# Reading a minibinder interface on a folate pathway enzyme

The target was 2-amino-4-hydroxy-6-hydroxymethyldihydropteridine pyrophosphokinase from Marinilabiliaceae, an enzyme of folate biosynthesis. The site consisted mostly of loops, with some strand and helix residues, and mixed nonpolar side chains with polar and basic ones.

Target sequence: MPKVVLLLGGNQEKTREVFDMSIEVIRKEVGSVIELSGVYKSPPWGFDDPNWFFNQVLIVETTSSPFEVLRKTQQIEKQMGRKKKTTLHYEGRLIDIDILFFGDEVVATSDLQIPHPRLHLRRFTLEPLNELMPDYLHPVFKTRVDVLLEQCPDNSKVFVES

Starting minibinder: MLKKVKFSKKDAEGLNVDDKTFEKIADYIWDYFVSLEKVDFSLEAHLKAHKEIYKDVLKKFNLKDTEEAFESFSNMFMQQFLMRYPEEKAKQ

Predicted complex (target, then binder):
Amino acid sequence: MPKVVLLLGGNQEKTREVFDMSIEVIRKEVGSVIELSGVYKSPPWGFDDPNWFFNQVLIVETTSSPFEVLRKTQQIEKQMGRKKKTTLHYEGRLIDIDILFFGDEVVATSDLQIPHPRLHLRRFTLEPLNELMPDYLHPVFKTRVDVLLEQCPDNSKVFVES
Amino acid sequence: MLKKVKFSKKDAEGLNVDDKTFEKIADYIWDYFVSLEKVDFSLEAHLKAHKEIYKDVLKKFNLKDTEEAFESFSNMFMQQFLMRYPEEKAKQ
Repeated sequence: MPKVVLLLGGNQEKTREVFDMSIEVIRKEVGSVIELSGVYKSPPWGFDDPNWFFNQVLIVETTSSPFEVLRKTQQIEKQMGRKKKTTLHYEGRLIDIDILFFGDEVVATSDLQIPHPRLHLRRFTLEPLNELMPDYLHPVFKTRVDVLLEQCPDNSKVFVES
Repeated sequence: MLKKVKFSKKDAEGLNVDDKTFEKIADYIWDYFVSLEKVDFSLEAHLKAHKEIYKDVLKKFNLKDTEEAFESFSNMFMQQFLMRYPEEKAKQ
């Protein structure tokens, strides 16, 4: 069975709970969760959102196709809802679920890019990914994940949360 | 045959530009990849080209170098870069 690698992201106080709930839905709808990284945090960027970011990587064995996984992850994002504010506006999703890899496949369509187009540029992605898969070769760059992290142009500080 | 990516406004919203300027940036990225006889898919070559073209876009279109601009540009650049992969894989 192919393995899909997913990145969870969120920036709310409840993000840990949302991750746990999302993982359980992933187990039911996407496939067997084989490995989980620790949860990593990084400081807020930009002036629009003061909250810390949290990320976690999952390795999932699936019988779904890449587009089926995309549909399922999008449905999970919708199910978890939107950020609640005291203002009149609801903002952003409580969770983002990105597909980083789908086996060694390369998908390059307007709706879906695999490997994820920015994974090699973001330390908040590479740090949890490197925890699980340091010797995995990126199917386009033919380069190990630990080397991607070493050469990553992003100098943001990323911390594992124990 | 190389195909031009049709970017959504969300793909480029970090650039903070009007639709006309957005399309010019998309055209600039497209023209770069069209000018290449071969695309070097090594990480080193990719990072070098990414950095150089990003700087060119910032200068040409008078954009501020913010994390949001870098994210939006990187998404556009990588999407167009990957459109070359099926053709170049057949040669490898």

The binder had 92 residues, so every residue numbered above 100 belongs to the target. All structures and binding outcomes here were computed rather than measured. Each step was compared with the parent, meaning the best design up to that point.

## Step 1: L43V and F70V

Binder L43, in helix 3, rested against target F141, L148 and Q151, while F70, in helix 4, grazed L121. With valine at both positions, the binder was predicted to underperform the parent, which was retained.

V43 kept F141 and L148 but traded Q151 for T143, and V70 made no lasting contact. Binder H46 also lost its hydrogen bond to H120. Shorter side chains probably loosened the fit, though neither mutation was isolated.

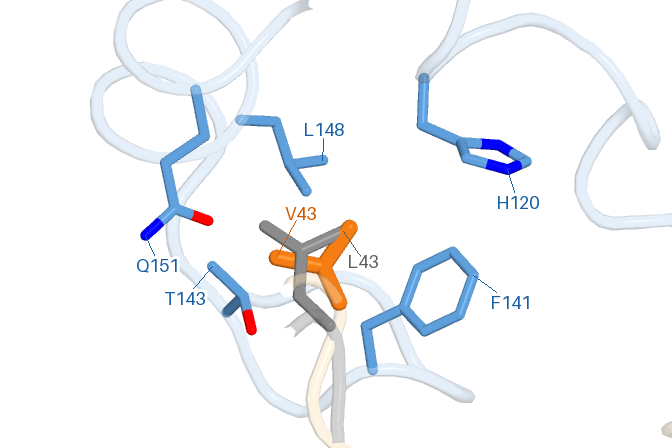
L43V beside target F141, L148 and Q151, with the old side chain gray, the new one orange and target residues blue. These views use one predicted model apiece and draw its polar contacts as dashes; the text follows the consensus of the predictions, so the two can differ.

## Step 2: L82K

Binder L82, in helix 4, lay against target V140. Predicted binding under L82K was severely impaired, and the parent stayed.

The binder shifted, placing K82 against Q113 and pulling its own F41 and F81 off V140 and F141. In this background, the charge seemingly could not be accommodated without disturbing nonpolar packing.

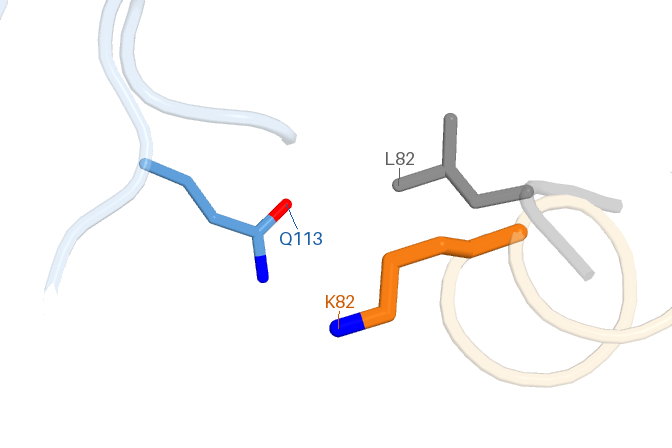
L82K near target Q113, with the old binder laid onto the new pose.

## Step 3: L43K and E71K

Binder L43 sat among F141, L148 and Q151, and E71, in helix 4, formed a salt bridge with target R122. The binder bearing both lysines was predicted to stick far worse than the parent and was dropped.

It could not be placed reliably on the target. Burying a charge at 43 and facing R122 with a like charge were both plausible causes.

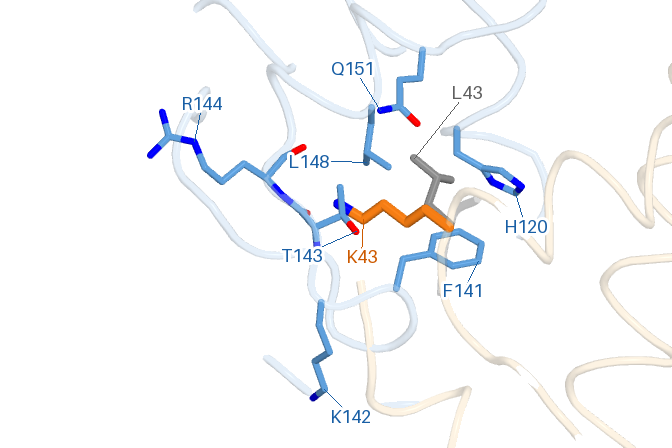
L43K laid onto the parent's pose, near target F141, L148 and Q151.

## Step 4: F41M and F81Y

Binder F41, in a loop, touched target V140, and F81, in helix 4, touched F141. When both mutations were introduced, modelled binding held steady, so the parent remained.

Y81 preserved the aromatic contact with F141, which M41 only brushed. Binder L47 gained Q151 while E71 lost its salt bridge, so gains and losses may have balanced.

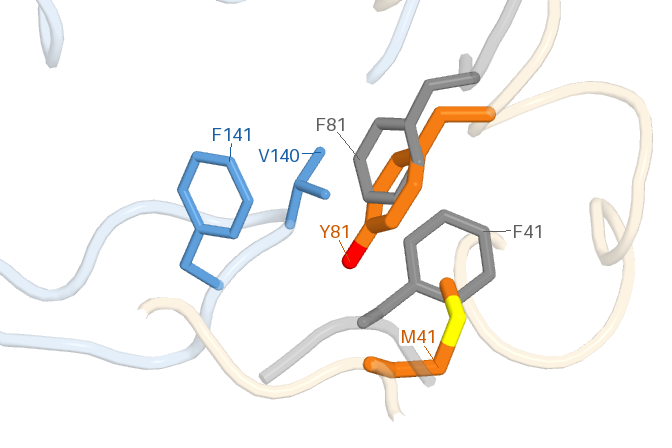
F81Y and F41M beside target V140 and F141.

## Step 5: E68Q

Binder E68, in helix 4, leaned on the target's W45. Once E68Q was in the sequence, expected affinity was essentially unchanged, and the mutation was not kept.

Q68 had no consistent partner, suggesting that both the charge and this contact were dispensable.

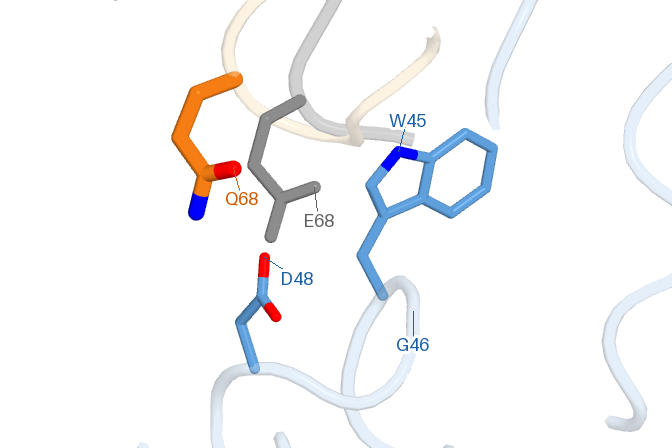
E68Q with target W45, G46 and D48.

## Step 6: L47M

Binder L47, in helix 3, met target P153. The L47M variant was predicted to perform like the parent and did not replace it.

M47 held P153 and added L121, although binder H46 lost its hydrogen bond to H120. Another sizeable nonpolar side chain apparently served equally well.

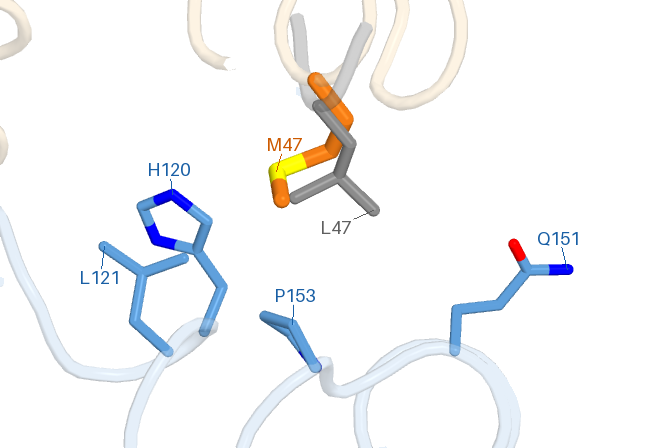
L47M near target L121 and P153.

## Step 7: F81I and L82I

Binder F81 and L82 covered target F141 and V140, respectively. Computed binding with two isoleucines was preserved, leaving the parent in place.

I81 merely skimmed V140, and I82 contacted A108. Binder L47 gained Q151, while K89 approached the like charge of target K142. The original packing at 81 and 82 appeared replaceable.

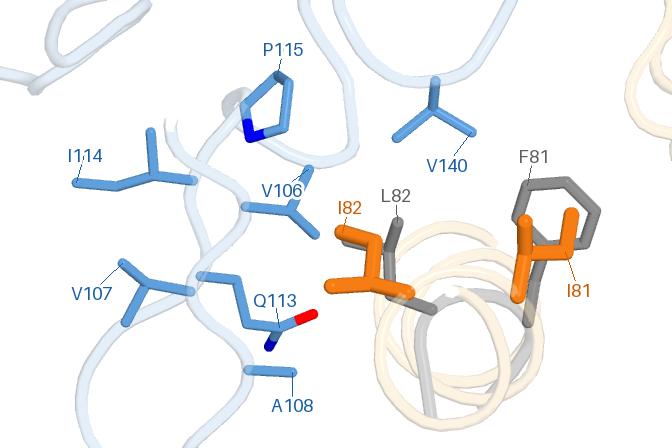
L82I and F81I near target A108 and V140.

## Step 8: L47G

Binder L47 still rested on target P153. The binder bearing glycine there was predicted to hold less well than the parent and was set aside.

G47 made no stable contact, binder L43 lost Q151, and H46 lost its bond to H120. Because L47M had lost that bond without penalty, missing packing or glycine's tendency to destabilize helices was the likelier cause.

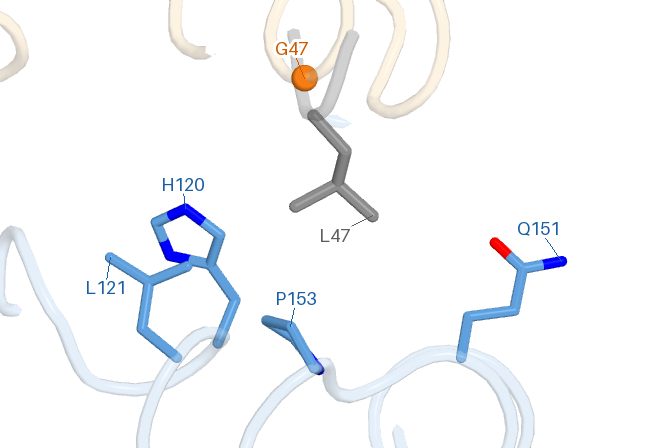
L47G near target H120, Q151 and P153.

## Step 9: F70H

Binder F70 made only glancing contact with target L121. When histidine was introduced, predicted binding stayed level, and the parent was retained.

H70 found no steady partner, and binder N75 stopped packing against R118. Position 70 seemed to contribute little directly, which hinted, without proof, that L43V had mattered more in step 1.

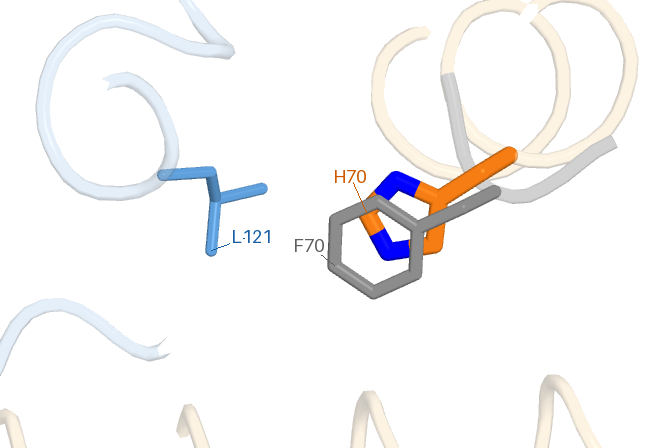
F70H beside target L121.

## Step 10: L43Y and Q79T

Binder L43 contacted F141, L148 and Q151, while Q79, in helix 4, touched Q113. With both mutations in place, computed affinity was lower, and neither was kept.

Y43 added packing with H120 and T143 and hydrogen-bonded to the backbones of H120 and L148, while T79 retained Q113. However, binder H46 lost its bond to H120 and N75 its packing against R118. The larger ring may have unsettled its neighbors, though Q79T could have contributed.

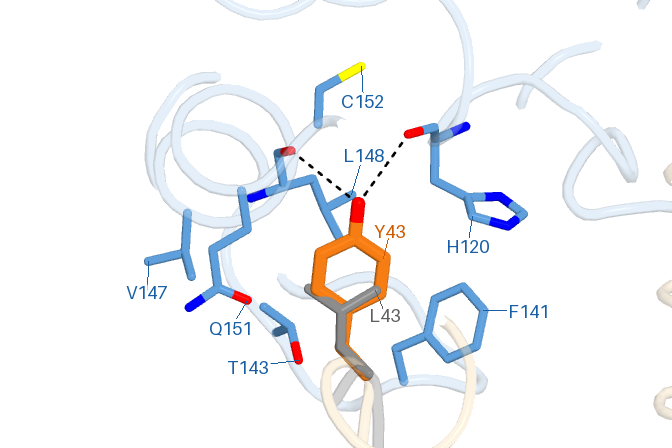
L43Y among target H120, F141, T143, L148 and Q151.

## Step 11: M78H and Y85L

In helix 4, binder M78 lay against P117, H120 and F141. Y85 touched V106 and V140 and hydrogen-bonded to the P139 backbone. The double mutant was predicted to match the parent, which stayed.

H78 kept only P117, and L85 just reached V106. New backbone-mediated hydrogen bonds, from binder N75 to Q113 and Q79 to T109, may have offset the losses.

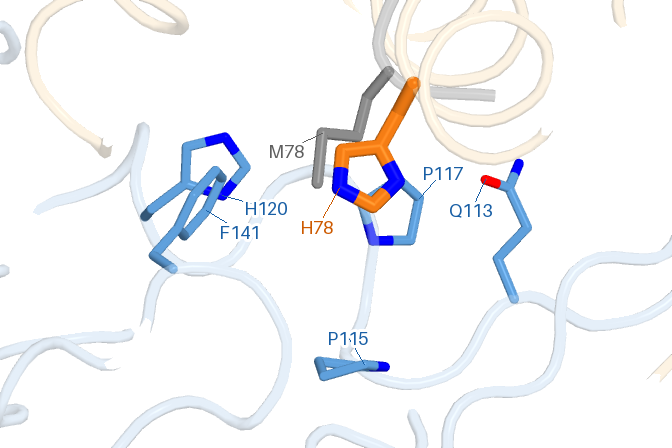
M78H near target P117, H120 and F141.

## Step 12: E71D and L82K

Binder E71 paired with target R122, and L82 rested on V140. Predicted binding under the two mutations was improved, and this variant became the parent.

D71 formed salt bridges with both R118 and R122. K82 lay along V106 and A108 and hydrogen-bonded to Q113 and the P115 backbone, a role suited to lysine's nonpolar stem and charged tip. Since L82K alone had fared far worse, its effect depended on E71D. The shorter acid perhaps seated the helix where lysine could find partners, but E71D was never tried alone.

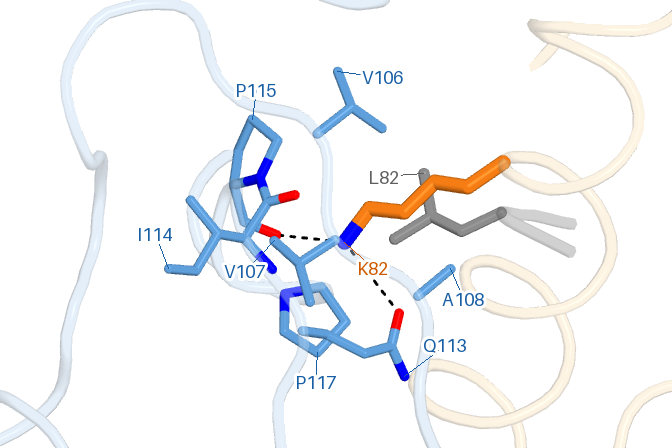
L82K among target V106, A108, Q113 and P115.

## Step 13: P86L

Binder P86, in helix 4, had no persistent target contact. The binder bearing P86L was predicted to stick far better than the parent and took its place.

L86 packed against V106, and binder Y85 regained that same partner. Leucine probably helped both by covering nonpolar surface and by restoring the helical backbone hydrogen bond that proline cannot donate.

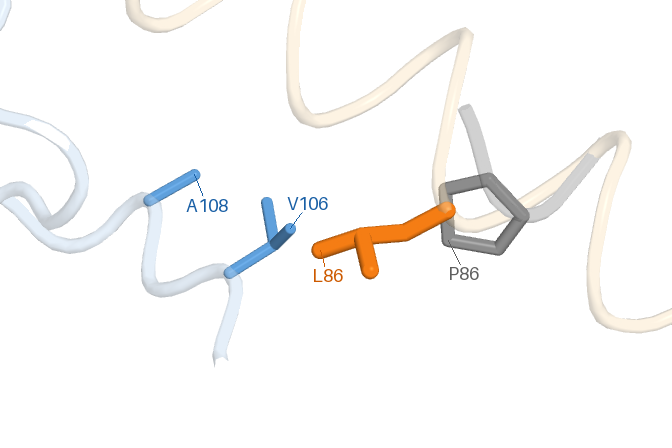
P86L beside target V106 and A108.

## Step 14: N75D and K82Y

Binder N75, in helix 4, hydrogen-bonded to R118 and, through backbone, to Q113. K82 touched V106, A108 and P115, bonding to Q113 and the P115 backbone. When both mutations entered the parent, modelled binding held steady, and neither was carried forward.

D75 kept the Q113 bond and formed a salt bridge with R118. Y82 kept the P115 bond and contacted V106, I114 and V140. Losses elsewhere, including binder M78's contact with F141 and Q79's bond to A108, may have cancelled any gain.

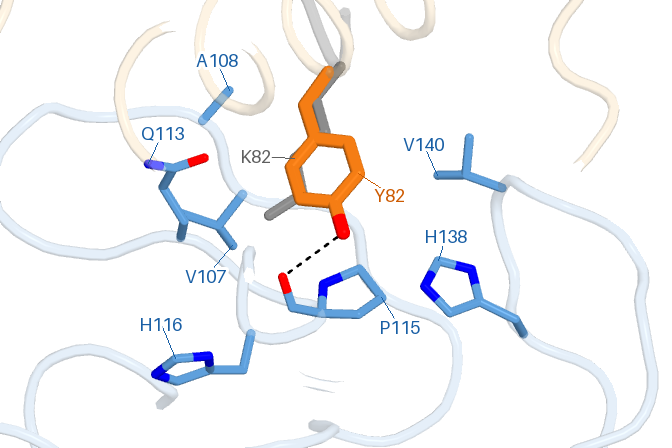
K82Y near target Q113, P115 and V140.

## Step 15: H50R and M78W

Binder H50, in helix 3, lightly touched L121, while M78 sat against P117, H120 and F141. Once both mutations were present, expected affinity was much lower, so the parent stood.

R50 settled against L121, and W78 added P115, H138 and V140. Binder Q79 and K82 found new hydrogen bonds, but N75 lost both of its own and Q79 lost its bond to A108. Bulky tryptophan may have displaced helix 4, although arginine near a basic surface could also have hurt.

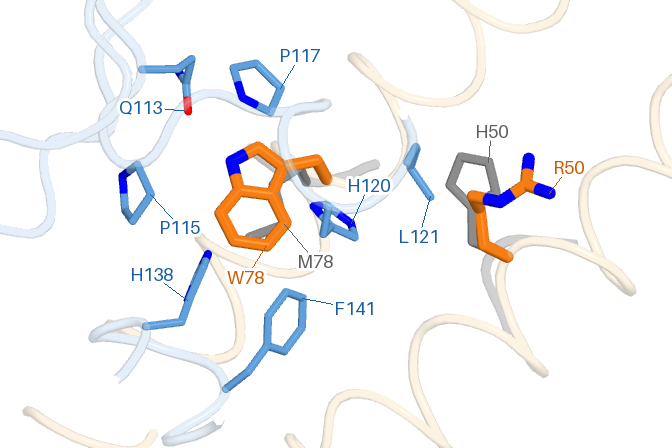
M78W and H50R near target P117, H120, L121 and F141.

## What the target wants from a binder

The best design carried E71D, L82K and P86L. Its interface was confidently modelled, and it was predicted to bind far better than the start.

Final sequence: MLKKVKFSKKDAEGLNVDDKTFEKIADYIWDYFVSLEKVDFSLEAHLKAHKEIYKDVLKKFNLKDTEEAFDSFSNMFMQQFKMRYLEEKAKQ

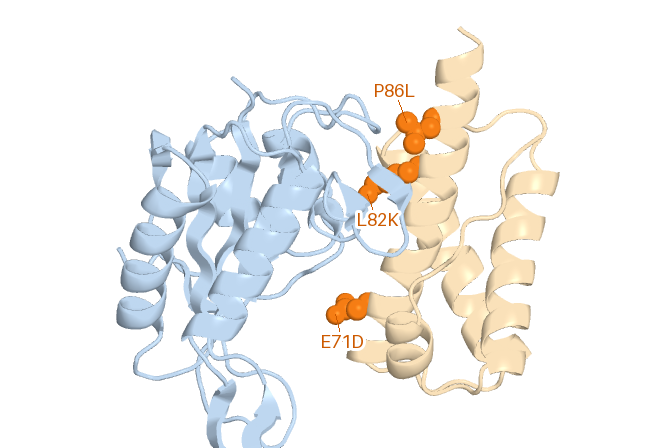
The final complex, with the target pale blue, the binder pale orange and the side chains from E71D, L82K and P86L as orange spheres.

The predictions favored medium-sized nonpolar side chains on helix 3: leucine at 43 against F141 and L148, and leucine or methionine at 47 against P153. On helix 4, they favored aspartate at 71 facing R118 and R122, a hydrogen-bond acceptor at 75, and a residue at 82 able both to pack and to bond to the P115 backbone. Leucine at 86, against V106, gave the clearest single gain. Binder M78, F81 and Y85 covered the patch around V140 and F141, although each was replaceable within a paired mutation.

The predictions argued against glycine at 47, proline at 86, and lysine at 82 without aspartate at 71. Less certainly, because these mutations came in pairs, they disfavored smaller, larger or charged residues at 43, a positive charge at 71, and tryptophan at 78 alongside arginine at 50. Extra contacts alone did not ensure better predicted binding.